Changes to an antibody Fv against an Arabidopsis Gnk2-homologous domain

The target was the Gnk2-homologous domain of cysteine-rich repeat secretory protein 59 from Arabidopsis thaliana: HMDTFCIDSSRNTTGNTTYNKNLNTMLSTFRNQSSIVNNYNLTTGLASDTVYGMFLCTGDVNITTCNNCVKNATIEIVKNCTNHREAIIYYIDCMVRYSDKFF

The starting Fv, numbered sequentially along each chain, was: VH: EVQLVQSGAEVKKPGASVKVSCKASGYTFTSRIMHWVRQAPGQGLEWIGGIYPYTGNPYYRRKFQGRVTMTADTSTSTVYMELSSLRSEDTAVYYCARDIGFYRKNEEPEDYWGQGTLVTVSS VL: DVQVTQSPSSLSASVGDRVTITCRSSQSLDLGGVRNFLSWYLHKPGKAPQLLIYDASNRLSGVPDRFSGSGSGTDFTLTISSLQPEDFATYYCLQDLFRRWTFGQGTKVEIK

Modelled complex:
């Protein structure tokens, strides 16, 4: 079961924003880090293109389950919340959040 | 103003089911998870589960899995909690509570609870 | 499920006393200092629970400054610096990781 919250107060411009590049860098980092740790936070970019983000796996899953969950979550959050500046996705085993606002 | 208004008190026999409603107003109903919490006499607060009205996906505490059903009706902005196979230990006040949501560093959560619904299970 | 153990289960104190209540979680509620998924609630008979402290240490607007929360990770504390007659209530910690809630067992505070 998956629930996605697309928090939309404004959208990035289509296809070429530095924000989206910074977001993709962040999500790629989460896919790598979730093979090592069960929670992580990161800030990418500068000034108005800054992205704040985190992932967290539940305390009762092993690292392989955590990594598989985060890989899926990072793909689906972008699919489900296309061009949103803030979003959260929840799976049973993990969650991923990103925002243009510090949280 | 946000309000959560629950249905009235119920008296039930063991083995029956009860369905408690919680009508929400004053905010976008589908934007927040709604939780159900109960308190039996002399006991602490106990989370039963929650539901995300946008998707209709419920999340139950393991203890209640198989006996509880939560649903949301977006046309009336109402969530329902149905508890089946009632026993005397299910006697409690049942509350709906809006999830505090996600907030940013410079924000604070808003705390809203229903008034409570007494469910009495007796022979 | 995340387990949350609260102590003491009850206490009696005089007006003006300093009261300390502890809450311990079976797993960390801290995400690298970003947010603690731990809140404190006050509950009086016949009323719905009321949020006092969120994010472990942030007092909700309107909550008197005698209430303070501290701690991170697995160990959390609610302190009432000078107990008042209206503070007679049961206090609960709540963890809300992953949209799943666990309340502590509660601490009943009785005024002598």
């Amino acid at each position: 079961h998956m629930d996605t919250f697309c928090i939309d107060s404004s959208r990035n411009t289509t296809g070429n924003t530095t924000y989206n590049k910074n977001l993709n860098t962040m999500l790629s980092t989460f896919r790598n880090q979730s093979s090592i740790v069960n929670n992580y936070n990161l800030t990418t970019g500068l000034a108005s293109d800054t992205v704040y983000g985190m992932f967290l796996c539940t305390g009762d899953v092993n690292i392989t389950t955590c990594n598989n969950c985060v890989k899926n979550a990072t793909i689906e959050i972008v699919k489900n919340c296309t061009n949103h500046r803030e979003a959260i996705i929840y799976y049973i085993d993990c969650m991923v959040r990103y925002s243009d606002k510090f949280f | 103003e946000v309000q959560l208004v629950q249905s009235g008190a119920e008296v039930k026999k063991p083995g029956a089911s009860v369905k408690v409603s919680c009508k929400a107003s004053g905010y976008t109903f589908t934007s927040r998870i709604m939780h159900w919490v109960r308190q039996a006499p002399g006991q602490g607060l106990e989370w039963i589960g929650g539901i995300y009205p946008y998707t209709g996906n419920p999340y139950y505490r393991r203890k209640f899995q198989g006996r509880v059903t939560m649903t949301a009706d977006t046309s009336t902005s109402t969530v329902y909690m149905e508890l089946s196979s009632l026993r005397s230990e299910d006697t409690a006040v049942y509350y709906c509570a809006r999830d505090i949501g996600f907030y940013r560093k410079n924000e604070e959560p808003e705390d809203y609870w229903g008034q409570g619904t007494l469910v009495t299970v007796s022979s | 499920d995340v387990q949350v153990t609260q102590s003491p289960s009850s206490l009696s104190a005089s007006v003006g006393d300093r009261v300390t209540i502890t809450c311990r979680s079976s797993q960390s509620l801290d995400l690298g200092g970003v947010r603690n998924f731990l809140s404190w609630y006050l509950h009086k008979p016949g009323k719905a629970p009321q949020l006092l402290i969120y994010d472990a240490s942030n007092r909700l607007s309107g909550v008197p400054d005698r209430f303070s929360g501290s701690g991170s990770g697995t160990d959390f504390t609610l302190t009432i610096s000078s107990l008042q007659p209206e503070d007679f209530a049961t206090y609960y910690c709540l963890q809300d990781l992953f949209r799943r809630w666990t309340f502590g067992q509660g601490t009943k505070v009785e005024i002598k």

Nothing was measured in a lab, so every structure and outcome here is a computed prediction.

1. Light V34H replaced a CDR-L1 valine that rested against target Asn41 and Phe103. The variant's predicted engagement with the target remained steady, and the starting design stayed the running best. Histidine kept those contacts, reached target Met54 and hydrogen bonded to the backbone of target Phe103. The cost of partly burying a polar ring may have offset these additions.

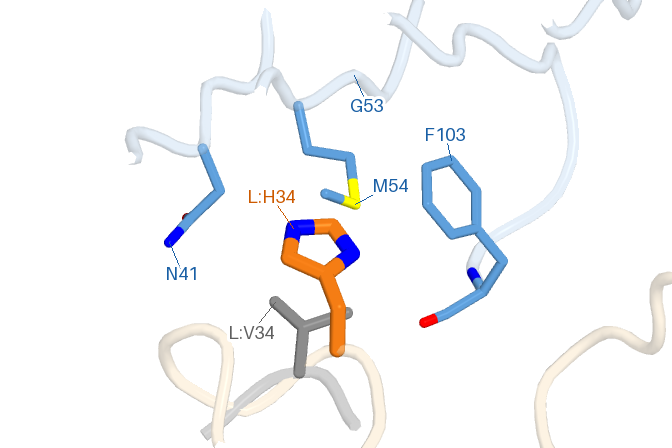
Light V34H is shown with the old side chain in gray, the new one in orange, and target Asn41, Met54 and Phe103 in blue. Only one of the repeated predictions is pictured each time, with dashes for its possible hydrogen bonds; the description keeps to bonds found in a majority of the models.

2. Light G32S added a side chain to a CDR-L1 glycine that only grazed target Asn39 and Asn41. With it introduced, the computed verdict for binding was a slight improvement, and it became the running best. Serine hydrogen bonded to target Asn39 and made a backbone hydrogen bond with target Asn41, which probably helped anchor the loop.

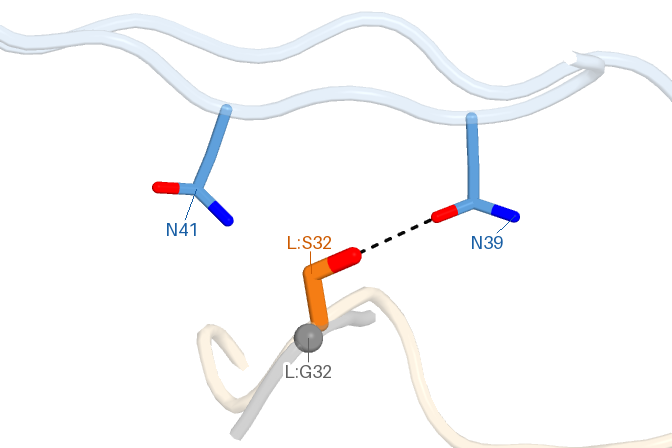
Light G32S is shown beside target Asn39 and Asn41.

3. Heavy R104L removed a CDR-H3 arginine that formed a salt bridge with target Glu86 and lay against target Lys101 and Phe103. What followed for predicted binding was no net effect, so the change was dropped. Leucine touched only target Lys101, while heavy Phe102 gained a backbone hydrogen bond to target Arg97. The salt bridge seemed dispensable, perhaps because it also held a positive charge near that lysine.

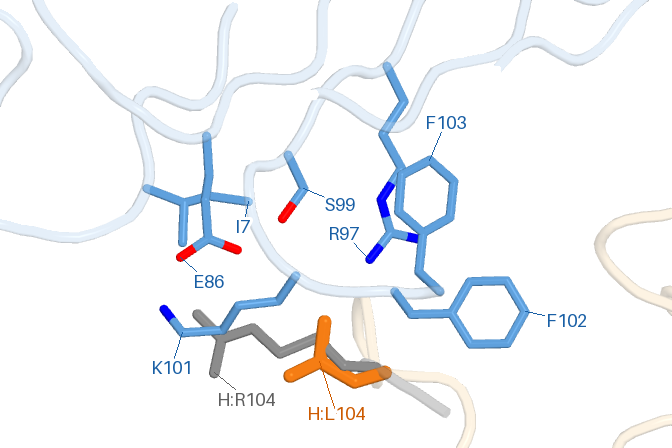
Heavy R104L is shown with target Glu86, Arg97, Lys101 and Phe103.

4. Heavy R104N exchanged the same arginine, still paired with target Glu86, for a neutral amide. This variant's modelled engagement stayed about level, and the running best kept arginine. Like leucine, asparagine contacted only target Lys101. Greasy and polar residues of similar size had fared alike, suggesting that polarity alone did not decide this position.

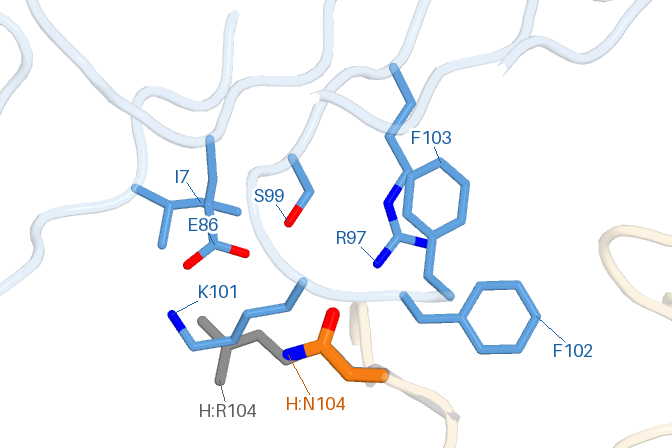
Heavy R104N is shown among target Glu86, Lys101, Phe102 and Phe103.

5. Light S32A took the hydroxyl off the serine, which had hydrogen bonds with target Asn39 and Asn41. The predicted verdict for binding was improvement, and alanine was carried forward. It made backbone hydrogen bonds with the same asparagines and packed against target Met54. The hydroxyl was apparently unnecessary: the backbone could do the polar work, while a methyl group suited the nonpolar methionine.

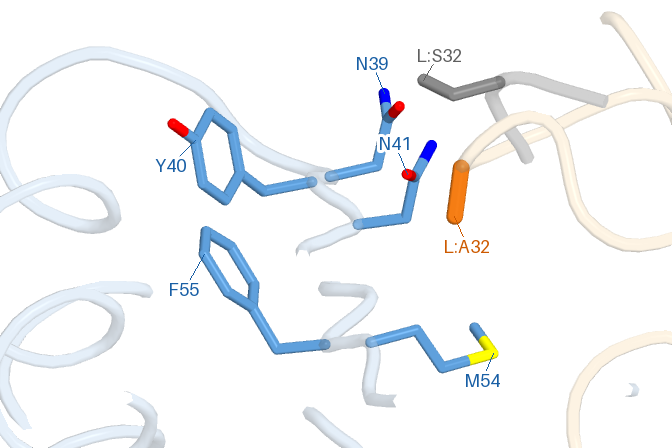
Light S32A is shown with target Asn39, Asn41 and Met54.

6. Heavy R104S shortened the arginine that bridged to target Glu86, touched target Phe103 and sat close to the like charge of target Lys101. What followed was an enhancement of predicted binding, giving a new running best. Serine kept only a modest contact with that lysine. Relief of repulsion could not be the whole explanation, since leucine and asparagine had also removed the charge. Small size was the likelier advantage, although light position 32 had changed since those trials.

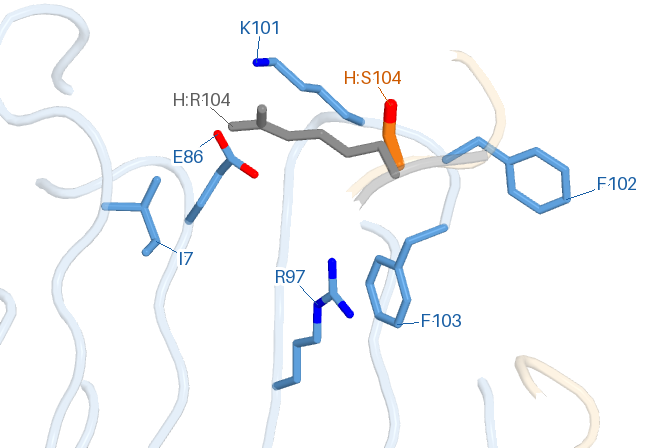
Heavy R104S is shown near target Glu86, Lys101 and Phe103.

7. Heavy Y54N/light R99F altered a CDR-H2 tyrosine with no lasting target contact and a CDR-L3 arginine that formed a salt bridge with target Asp3 and touched target Tyr90. The variant's predicted engagement intensified, and both changes entered the running best. Heavy Asn54 made no consistent contact either, whereas light Phe99 lay against target Phe5 and Tyr90. Heavy Thr55 also gained packing against target Asp3, and heavy Asn57 a hydrogen bond to the backbone of target Met2. Aromatic packing plausibly outweighed the lost salt bridge, but neither change was tested alone, so the credit could not be assigned.

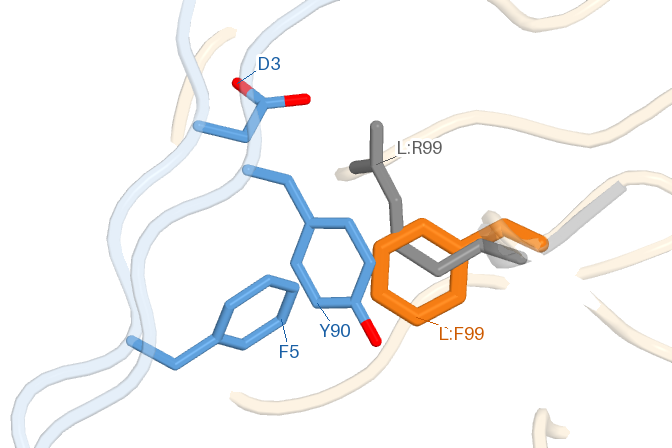
Light R99F is shown with target Asp3, Phe5 and Tyr90.

8. Heavy N57L replaced a CDR-H2 asparagine that touched target His1 and hydrogen bonded to target Asp3 and the Met2 backbone. Once it was introduced, the computed verdict for binding was impairment, and asparagine stayed. Leucine merely leaned on target Met2, and heavy Thr55 and Tyr52 also lost their hydrogen bonds to the target. A side chain unable to hydrogen bond probably unsettled the wider polar network.

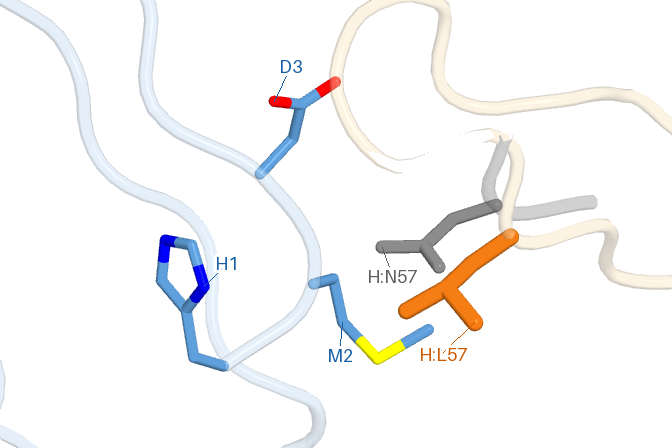
Heavy N57L is shown beside target His1, Met2 and Asp3.

9. Heavy Y52N removed a CDR-H2 tyrosine that lay over target Asp3 and Phe5 and hydrogen bonded to the backbone of target Thr4. No net effect on predicted binding followed, and the running best was unchanged. Asparagine touched only target Asp3, but its new hydrogen bond to that residue may have compensated for the lost ring contacts.

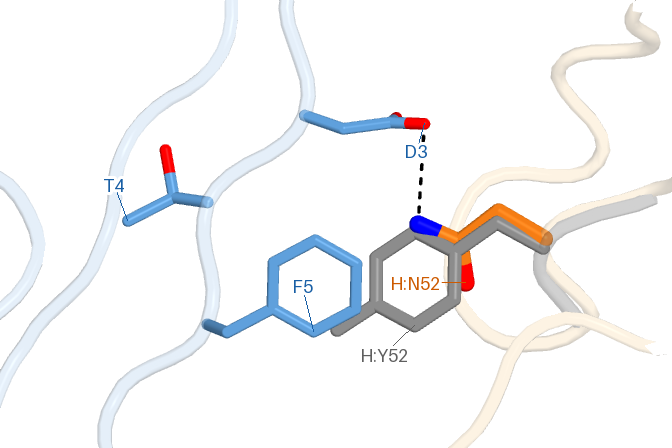
Heavy Y52N is shown with target Asp3, Thr4 and Phe5.

10. Light A32L enlarged the alanine that touched target Met54 and made backbone hydrogen bonds with target Asn39 and Asn41. The variant's modelled engagement faded, so alanine was retained. Leucine lay along target Asn39, Tyr40 and Asn41, but gave up the Asn39 hydrogen bond and the Met54 contact. Light Val34 also lost touch with target Met54. The extra bulk probably nudged the loop out of its close fit.

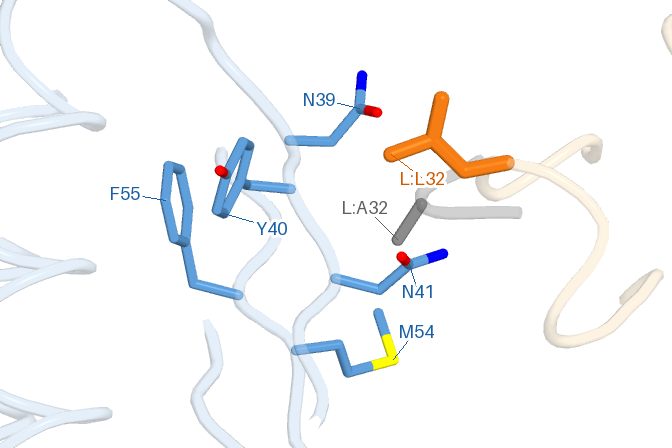
Light A32L is shown against target Asn39, Tyr40, Asn41 and Met54.

11. Light F99Y added a hydroxyl to the ring that contacted target Phe5 and Tyr90. The verdict for binding was a predicted impairment, and phenylalanine remained. Tyrosine kept the same partners, while heavy Asn57 lost its contacts with target His1 and Met2. The local packing did not explain the result, though the hydroxyl may have been awkward to accommodate among aromatic rings.

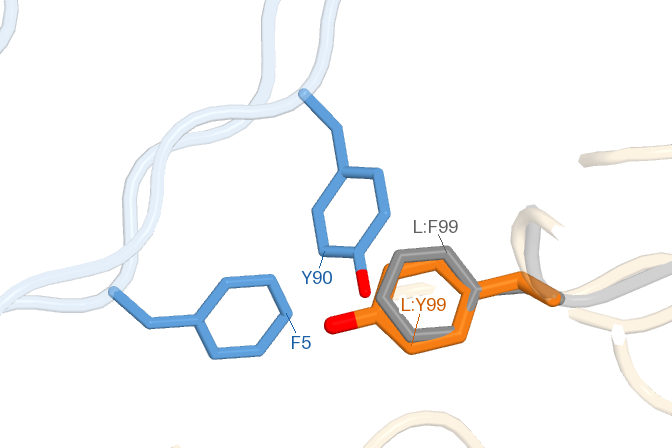
Light F99Y is shown next to target Phe5 and Tyr90.

12. Heavy S104L replaced a serine that by now only brushed target Arg97, Lys101, Phe102 and Phe103. What followed was a large impairment of predicted binding, and serine was kept. Leucine pressed against target Lys101, and despite some gains elsewhere, heavy Tyr52, Asn57 and Phe102 lost contacts with target Thr4, His1 and Tyr90, respectively. Bulk here may have shifted how the heavy chain sat. Leucine had looked harmless in trial 3, but that comparison was with another large residue, arginine, in an earlier design.

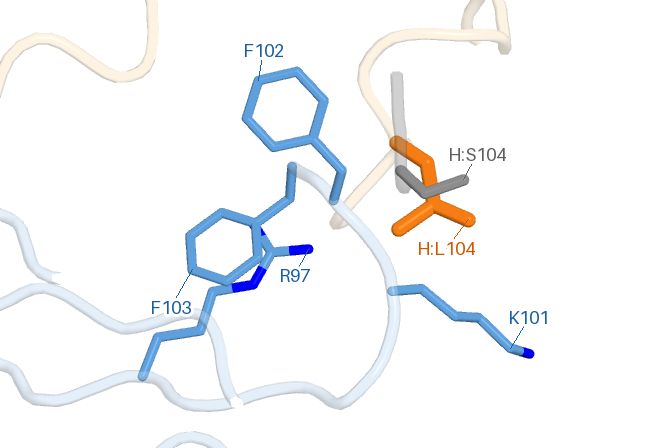
Heavy S104L is shown with target Arg97, Lys101, Phe102 and Phe103.

13. Light L31A trimmed a CDR-L1 leucine that rested on target Leu56. The variant's computed engagement held steady, and the running best kept leucine. Alanine scarcely reached target Met54 and Leu56, while neighboring light Ala32 gained packing against target Asn39 and Tyr40. Either the leucine contributed little or the loop made up for its absence.

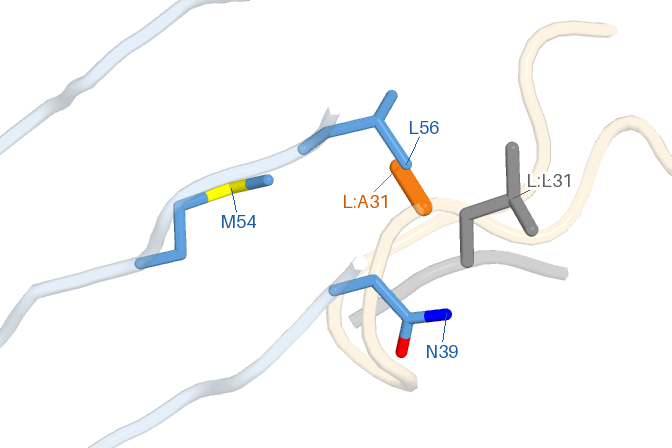
Light L31A is shown near target Asn39, Met54 and Leu56.

14. Heavy N57S shortened the asparagine that spanned target His1, Met2 and Asp3. With serine in place, the modelled verdict for binding was impairment, and the change was discarded. Serine hydrogen bonded to target His1 and Asp3 but missed the Met2 backbone. Leucine had lost that bond too, suggesting that the position needed the reach and geometry of the amide as well as polarity.

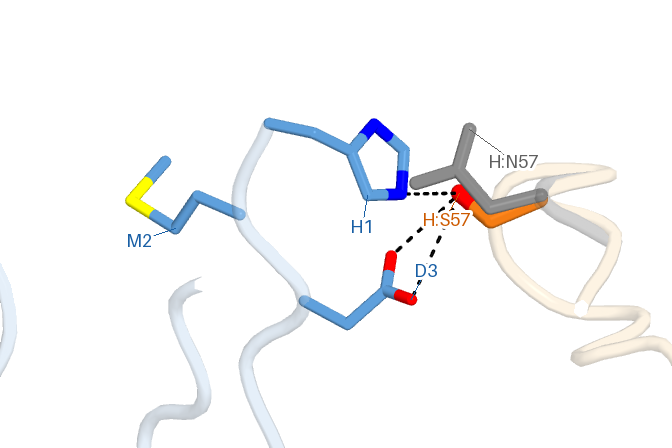
Heavy N57S is shown with target His1, Met2 and Asp3.

15. Heavy Y103I replaced a CDR-H3 tyrosine whose only steady contact was a backbone hydrogen bond to target Arg97. Weaker predicted binding followed, so tyrosine stayed. Isoleucine preserved that bond, and the contacts offered no explanation for the decline.

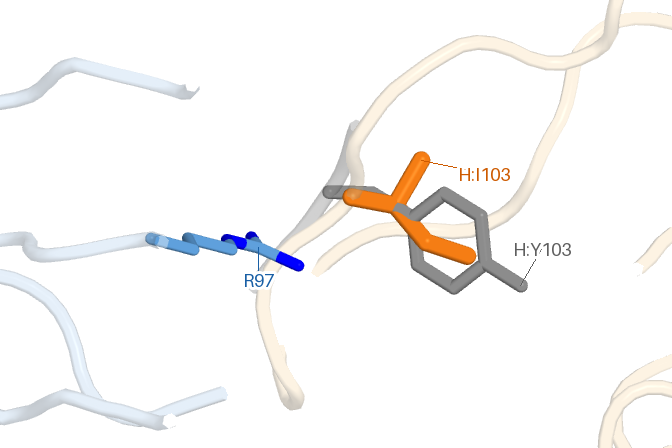
Heavy Y103I is shown beside target Arg97.

16. Heavy Y103Q put a flexible polar side chain in place of the same tyrosine, whose backbone bonded to target Arg97. The variant's predicted engagement faded, leaving the running best as it was. The backbone bond again survived. Since both a nonpolar and a polar replacement fell short, the ring may have supported the shape of CDR-H3, something the target contacts could not show.

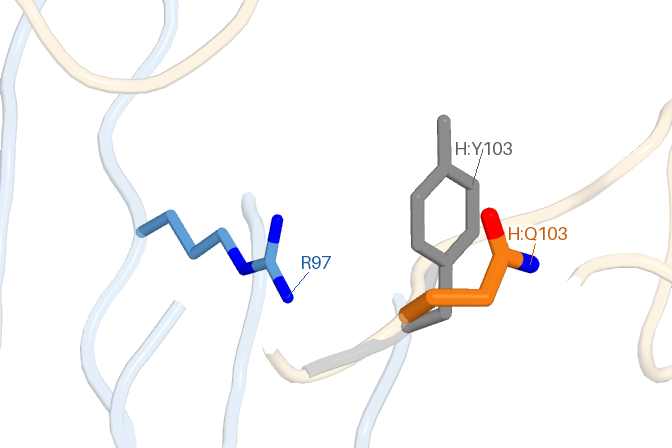
Heavy Y103Q is shown with target Arg97.

The overall best was the design from trial 7, carrying heavy Y54N/R104S and light G32A/R99F. It was predicted to bind far better than the start, and its interface was modelled with confidence.

Its sequence was: VH: EVQLVQSGAEVKKPGASVKVSCKASGYTFTSRIMHWVRQAPGQGLEWIGGIYPNTGNPYYRRKFQGRVTMTADTSTSTVYMELSSLRSEDTAVYYCARDIGFYSKNEEPEDYWGQGTLVTVSS VL: DVQVTQSPSSLSASVGDRVTITCRSSQSLDLAGVRNFLSWYLHKPGKAPQLLIYDASNRLSGVPDRFSGSGSGTDFTLTISSLQPEDFATYYCLQDLFFRWTFGQGTKVEIK

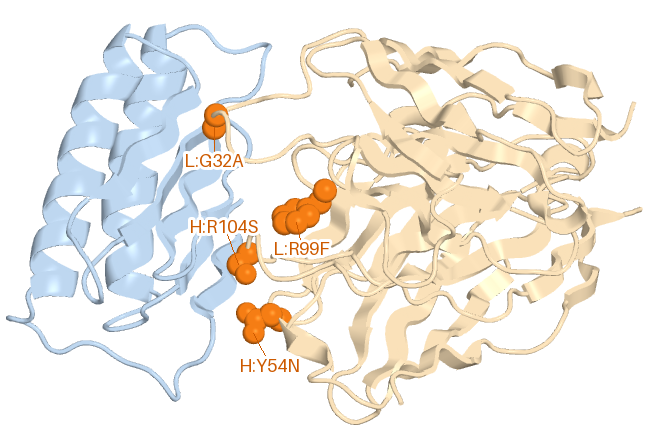
The whole final complex is shown with the target in pale blue, the binder in pale orange and the side chains that differ from the start as orange spheres.

For this target, the predictions favored hydrogen bonding groups around its N-terminal residues and nonpolar cover over its strands. Heavy Thr55, Asn57 and Tyr59 all bonded to target Asp3, with asparagine preferred over leucine or serine at heavy 57. Heavy Ile33, heavy Tyr52, heavy Phe102 and light Phe99 gathered around target Phe5, the phenylalanines also reaching target Tyr90. Phenylalanine beat tyrosine at light 99, although its advantage over arginine was seen only alongside heavy Y54N. Light Phe98, never varied, covered a broad patch including target Leu56, Tyr90 and Met95.

The predictions also favored small side chains where loops made backbone hydrogen bonds with the target. That meant alanine at light 32, against target Asn39, Asn41 and Met54, and serine at heavy 104, between the backbone bonds of heavy Tyr103 to target Arg97 and heavy Lys105 to target Phe102. Light 31, light 34 and heavy 52 each tolerated the change tried. The models disfavored bulk at light 32 or heavy 104, a hydroxyl on the light 99 ring, and loss of either the heavy Asn57 amide or the heavy Tyr103 ring.